# Minibinder design against a Solidesulfovibrio response regulator receiver protein

The target is a response regulator receiver protein from Solidesulfovibrio.

Target sequence: MTSERIRVLIIDDEALLGLAAQDYLEDEGRFEAFVAEDAESGLDLLRRQAIDVCLVDLRLPGSSGIEFMLQAQDLYPALRFLVHTGSPEEQFPKAIMQDIPGFRGVLYKPVADMEVIVRALDNALR

Starting binder: MAETEEERERRYRRNYPYLMYLAEKIVEAKGEKRERLIEAFREVMARNGLSEEGDRAIEELERIRERGVDEEEKERVVDDYARLLAEAEEAQ

This is the structural model for those sequences.
């Protein structure tokens, strides 16, 4: 029997957010969640683990979430992305959407409750 | 100056839902899952220079768990540590 869980990679250097989101998604029951605290660790995990969707912070230590998505999309054409950002001023997805065909939307921090993340993942996987 | 206080308040509001979720799970979860959450929470607090505060938070949550649900006390614990984290993140 193969796994039926949706595999989510959370790339965010805010450790509390990663921990809470991972636990919530796994408790929901349809997801298996992984956490990487920077782009390099995220790319390493993608090489070792099949992932269906990434939740990506635009601001990462030493790099850009946009650069992560560009690199990951080139390597994994079926991978999908949600952006998870703390700044409304960083809303520039239209130009980026053409370069990242797996881009599926933006979540703004803080989410009011964790179910918001689940709904966004469901929309991203349609 | 006003900017700094606004930033601290934003970090507090950002962290609060996640801390509330974790506090609820630490109070209600069982077995290995609970122990992993406690250890991960301690690690996060320690990285922010708040090791003693993290240990105290866990001790307070354990008392809540043992006595049964007291939502007001749980909310006070979460509020206290969300503010501490917002201050610690600013300093780093």
């Amino acid at each position: 029997m193969t796994s039926e869980r949706i595999r989510v990679l959370i790339i965010d250097d805010e450790a509390l957010l990663g921990l809470a989101a991972q636990d919530y998604l796994e408790d929901e029951g349809r997801f298996e969640a992984f956490v990487a605290e920077d782009a390099e660790s995220g790319l390493d995990l993608l090489r070792r683990q099949a992932i269906d969707v990434c939740l990506v912070d635009l601001r990462l230590p030493g790099s850009s979430g946009i650069e992560f998505m560009l690199q990951a999309q080139d390597l994994y054409p079926a991978l999908r992305f949600l952006v998870h950002t703390g700044s409304p001023e960083e809303q520039f997805p239209k130009a980026i959407m053409q370069d990242i065909p797996g881009f599926r939307g933006v979540l703004y921090k803080p989410v009011a409750d964790m179910e918001v993340i689940v709904r966004a993942l469901d929309n991203a996987l349609r | 100056m006003a900017e700094t206080e606004e930033e601290r308040e934003r970090r507090y509001r950002r962290n609060y839902p996640y801390l509330m979720y974790l506090a609820e799970k630490i109070v209600e979860a069982k077995g290995e899952k609970r122990e992993r959450l406690i250890e991960a929470f301690r690690e996060v607090m320690a990285r922010n220079g708040l090791s003693e505060e993290g240990d105290r938070a866990i001790e307070e949550l354990e008392r809540i768990r043992e006595r049964g649900v007291d939502e007001e006390e749980k909310e006070r614990v979460v509020d206290d540590y969300a503010r501490l984290l917002a201050e610690a993140e600013e300093a780093q």

All structures and outcomes here are computed predictions, not assay measurements.

1. The first candidate is Tyr21→Trp, in the binder's first helix. The tyrosine lies against target Ala20, Asp23, Tyr24 and Met114, hydrogen bonding to Asp23 and the Tyr24 backbone. Under this change, predicted affinity drops sharply from that of the starting design. No reliable bound arrangement emerges, perhaps because tryptophan is bulkier and lacks the hydroxyl.

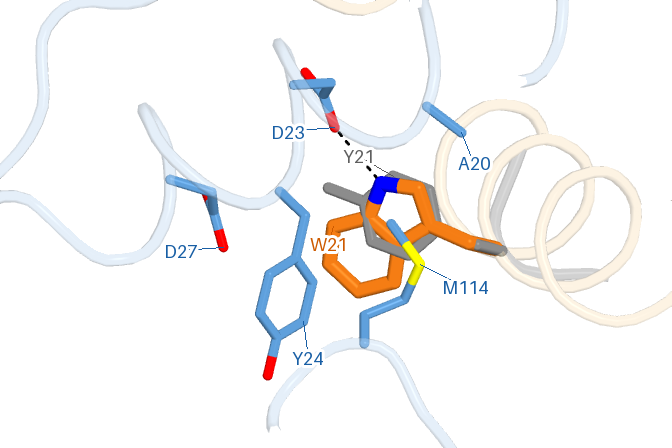
Tyr21→Trp, with the old side chain in gray, the new one in orange, and target Ala20, Asp23, Tyr24, Asp27 and Met114 in blue. In every panel, a dashed line is a polar contact in that particular model; the description keeps to bonds found in a majority of the models.

2. Phe41→Tyr alters a second-helix residue that grazes target Leu16 and Leu19. Computed affinity turns out about the same, and the change is not kept. The tyrosine grazes only Leu19, and binder Tyr21 loses contact with target Met114. The added hydroxyl seems tolerated but finds no target partner.

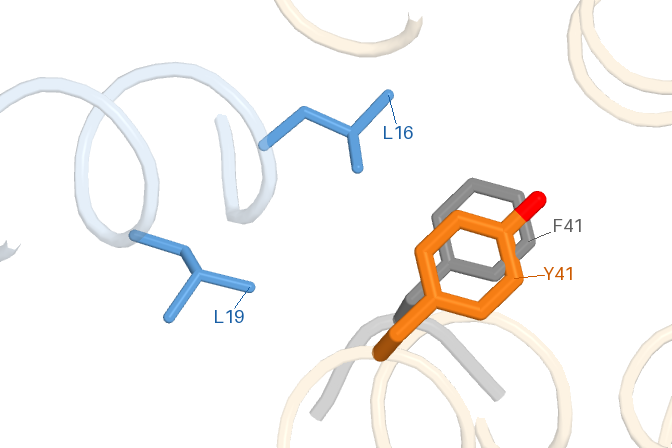
Phe41→Tyr with target Leu16 and Leu19.

3. Tyr21→Val replaces the ring that hydrogen bonds to target Asp23 and Tyr24. Against the best design so far, the predicted outcome is a loss. Valine makes no lasting target contact and is probably too short to reach.

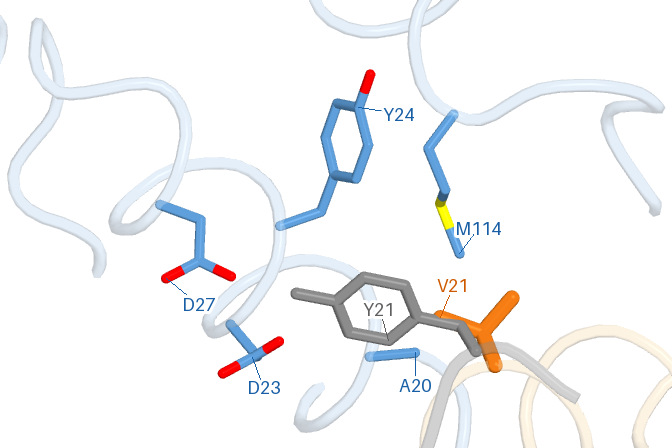
Tyr21→Val with target Ala20, Asp23, Tyr24, Asp27 and Met114.

4. Arg13→Tyr + Lys33→Ile replaces a first-helix arginine that brushes target Pro110 and a second-helix lysine that forms salt bridges with target Asp23 and Asp27. The pair is predicted to make binding far worse. The binder cannot be placed with confidence. Losing the salt bridges is a plausible cause, but the two changes are not separated.

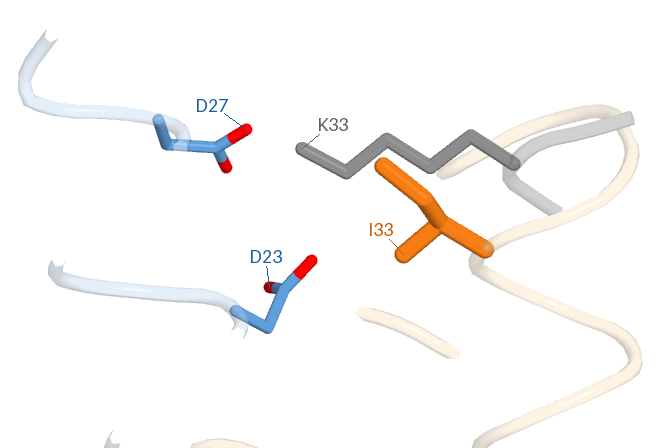
Lys33→Ile with target Asp23 and Asp27.

5. Leu37→Arg changes a second-helix residue resting on target Leu19 and Asp23. It yields a looser binder in the prediction. Arginine forms salt bridges with target Asp23 and Asp27 but leaves Leu19, while binder Leu22 loses target Leu19 and Ala20. The extra charge pairs apparently do not repay the lost nonpolar packing.

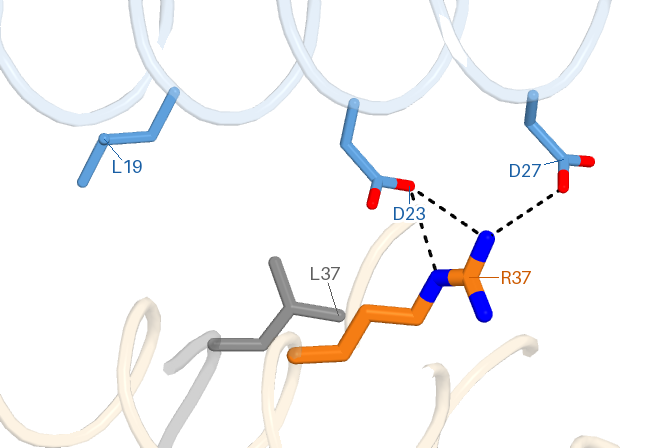
Leu37→Arg with target Leu19, Asp23 and Asp27.

6. Arg14→Thr + Glu90→Ala replaces a first-helix arginine salt-bridged to target Glu14 and a fourth-helix glutamate with no persistent target contact. This candidate is expected to associate more readily, and both changes are carried forward. Thr14 meets target Lys109, binder Leu22 gains target Leu16, and binder Ala90 stays out of the interface. Location suggests position 14 matters more, though neither change is tested alone.

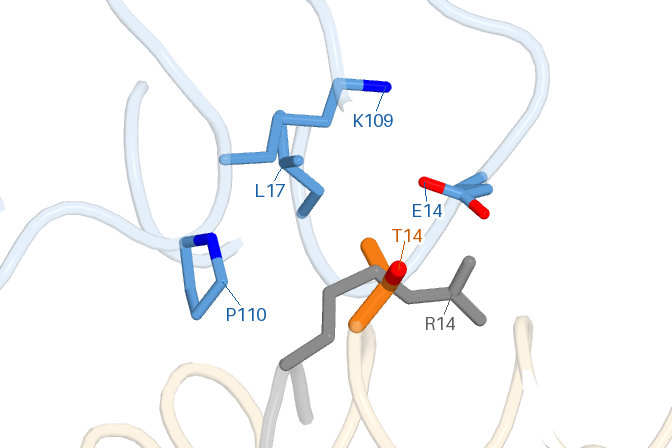
Arg14→Thr with target Glu14, Leu17, Lys109 and Pro110.

7. Arg11→Lys + Lys25→Ile alters two first-helix residues that pair with target Asp13 and Asp27, respectively. Under these changes, modelled affinity goes down. Lys11 pairs with target Glu14 instead, and Ile25 only skims target Asp23. The shifted salt bridge, the missing one or both could be responsible.

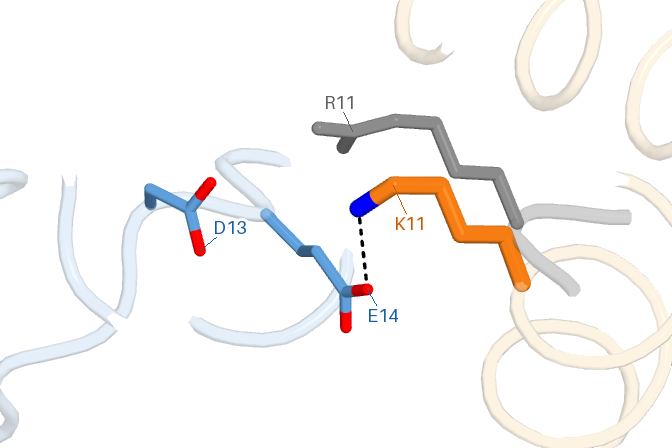
Arg11→Lys with target Asp13 and Glu14.

8. Leu22→Trp + Ala40→Val enlarges two binder residues. The first-helix leucine sits against target Leu16, Leu19 and Ala20, and the second-helix alanine against Leu19. Predicted affinity turns out much lower. Both positions keep their partners, and Trp22 hydrogen bonds to the target Leu16 backbone. However, binder Tyr18 loses its contact with target Pro110 and its hydrogen bond to Val111, and binder Leu37 leaves target Leu19. The added bulk may unseat neighboring residues.

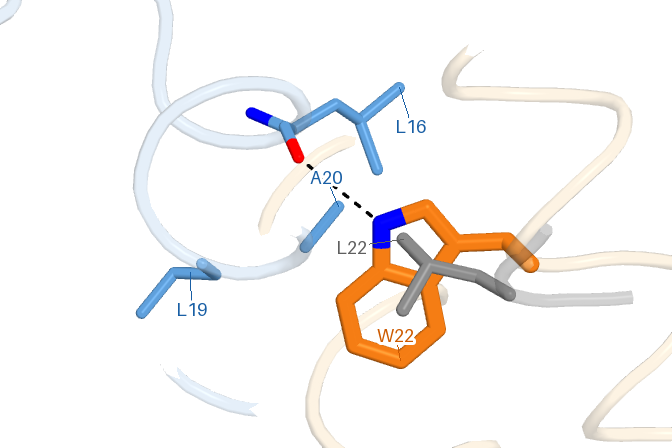
Leu22→Trp with target Leu16, Leu19 and Ala20.

9. Leu22→Tyr changes only the leucine facing target Leu16, Leu19 and Ala20. Compared with the best design so far, the computed outcome is a large loss. No dependable complex is predicted, so contacts offer no explanation. A long, polar-tipped ring may fit this nonpolar patch poorly.

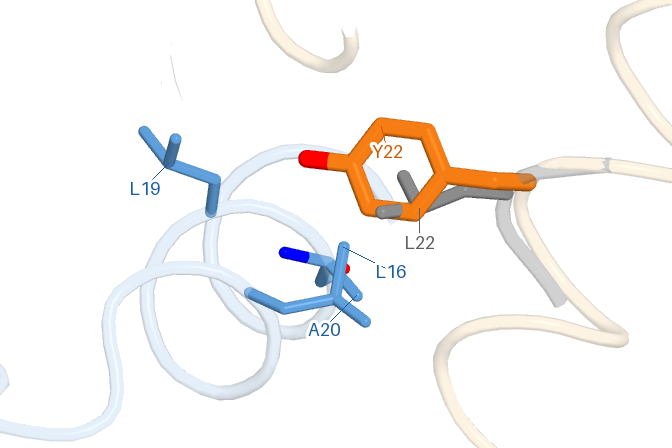
Leu22→Tyr with target Leu16, Leu19 and Ala20.

10. Tyr18→Ala trims a first-helix residue that touches target Leu17, Ala20, Pro110, Val111 and Met114 and hydrogen bonds to the Val111 backbone. The change is predicted to improve binding and is kept. Binder Ala18 and Asn15 now meet target Leu16, and binder Thr14 moves from target Lys109 to Leu17. Despite its many contacts, the ring may have kept the helix from settling against these leucines.

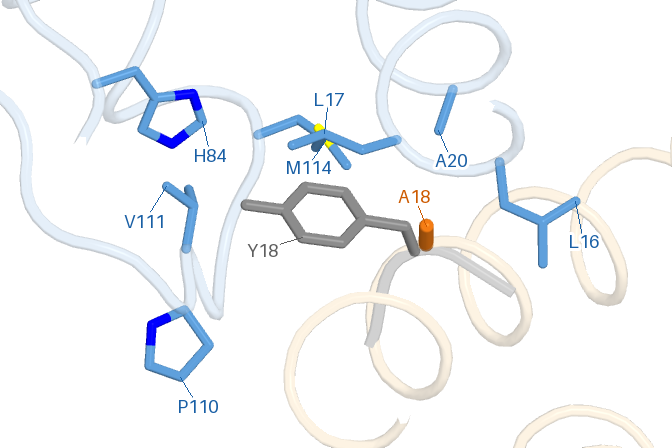
Tyr18→Ala with target Leu16, Leu17, Ala20, His84, Pro110, Val111 and Met114.

11. Arg11→Leu replaces the binder's salt-bridge partner for target Asp13. The result is a looser predicted binder. Leucine lies against target Glu14 but cannot pair with either acid, which suggests that this spot favors arginine's charge and reach.

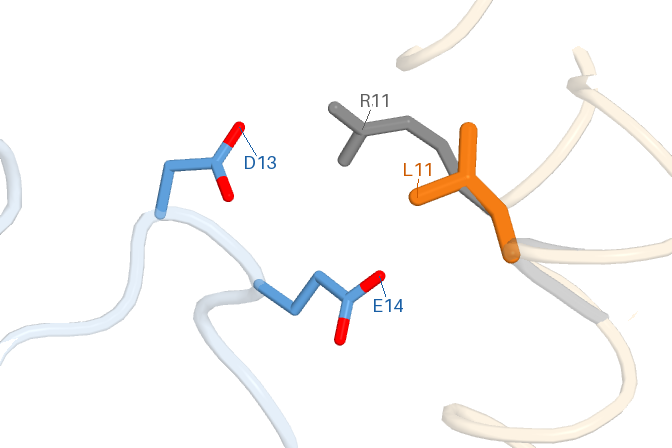
Arg11→Leu with target Asp13 and Glu14.

12. Leu22→Trp comes alone this time, where the leucine now contacts target Leu19 and Ala20. The candidate is expected to associate far less readily than the best design so far. Tryptophan again hydrogen bonds to the target Leu16 backbone, but binder Asn15 loses target Leu16, binder Ala40 loses target Leu19, and binder Thr14 loses a hydrogen bond to target Glu14. As with tyrosine, the ring is probably too large.

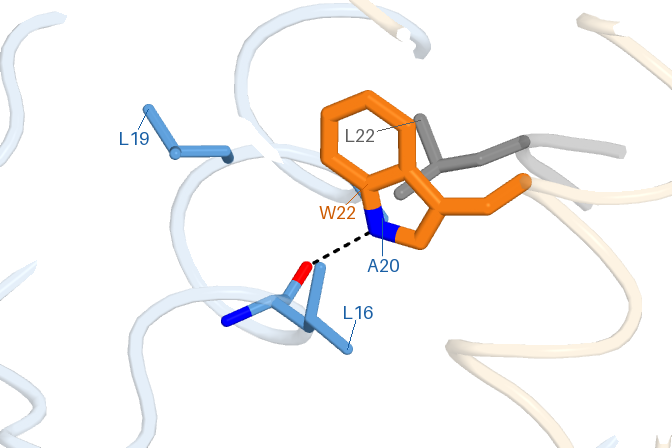
Leu22→Trp with target Leu16, Leu19 and Ala20.

13. Arg10→Gln neutralizes a first-helix residue lying near the like charge of target Arg59. Under this change, predicted affinity falls. Glutamine only brushes target Gly86 and Lys109, and binder Thr14 loses its hydrogen bond to target Glu14. That loss may outweigh any relief from repulsion, though the contacts give no clear answer.

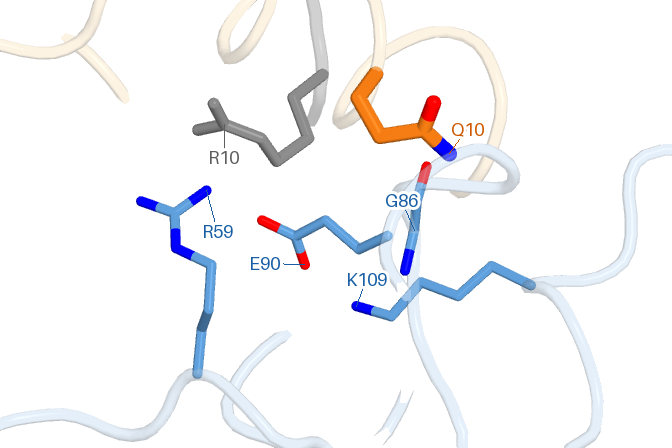
Arg10→Gln with target Arg59, Gly86, Glu90 and Lys109.

14. Arg13→His alters a binder residue in glancing contact with target Pro110. Modelled affinity turns out essentially unchanged, and arginine stays. Histidine touches the proline just as lightly, so neither side chain seems to contribute much.

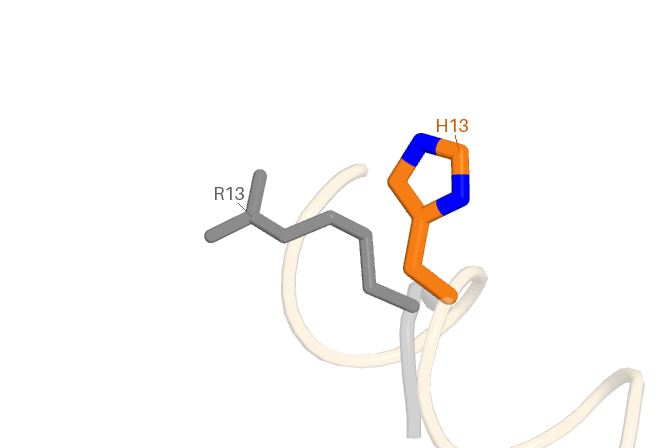
Arg13→His, with no target residue close enough to be drawn.

15. Pro17→Phe replaces a first-helix proline that scarcely reaches target Pro110 and Val111. Against the best design so far, the predicted outcome is a gain, and the change is kept. The ring rests on target Pro110 and Ala112. Binder Arg10 now meets target Gly86 and forms a salt bridge with target Glu14, which binder Thr14 releases. Covering the nonpolar loop probably helps, and removing a proline may also steady the helix.

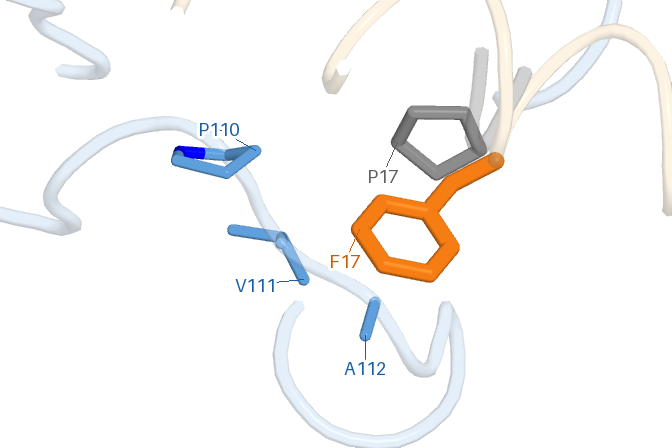
Pro17→Phe with target Pro110, Val111 and Ala112.

16. Ala40→Ile enlarges the binder alanine that sits against target Leu19. It is predicted to make binding far worse. Isoleucine touches the same leucine, so the contacts do not explain the drop. There may be too little room for a branched side chain.

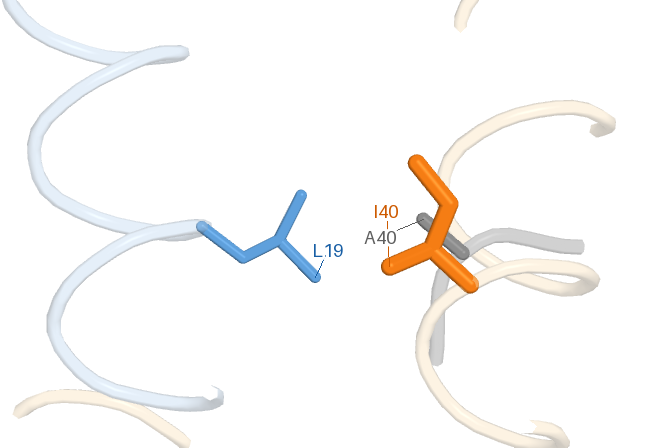
Ala40→Ile with target Leu19.

The best design overall is candidate 15, which carries Arg14→Thr + Pro17→Phe + Tyr18→Ala + Glu90→Ala. It is predicted to bind far better than the starting design, with a confidently modelled interface.

Final binder: MAETEEERERRYRTNYFALMYLAEKIVEAKGEKRERLIEAFREVMARNGLSEEGDRAIEELERIRERGVDEEEKERVVDDYARLLAEAEAAQ

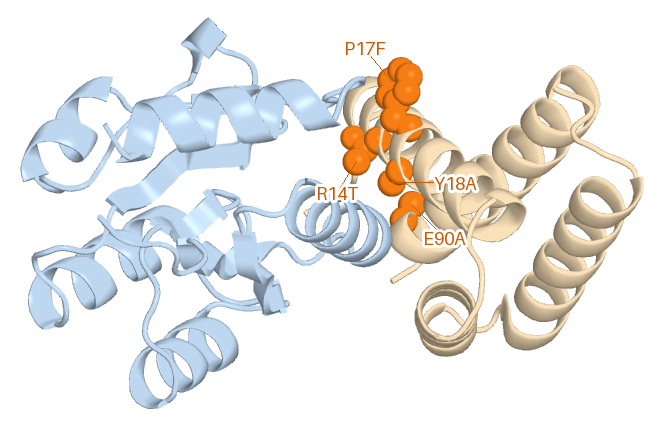
The final complex, with the target in pale blue, the binder in pale orange and the side chains that differ from the start as orange spheres.

The predictions favor compact nonpolar side chains over the target helix bearing Ala15, Leu16, Leu19 and Ala20. Binder Ala18, Leu19, Leu22, Ala40, Phe41, Val44 and Leu85 cover this patch. Beside it, they favor phenylalanine at binder position 17 against the target's Pro110 loop, and tyrosine at 21 for packing and hydrogen bonds to target Asp23 and Tyr24. Binder Thr14 fits against target Leu17, although its benefit is seen only together with Glu90→Ala.

Around this core, the favored design meets the target's acids with positive charges. Binder Lys25 and Lys33 face target Asp23 and Asp27, Arg10 and Arg11 pair with target Glu14, and Arg47 pairs with target Glu37. The predictions argue against neutralizing binder positions 10 or 11, replacing Tyr21 with tryptophan or valine, trading Leu37 for arginine, and placing large side chains at 18, 22 or 40, even where they offer more contacts.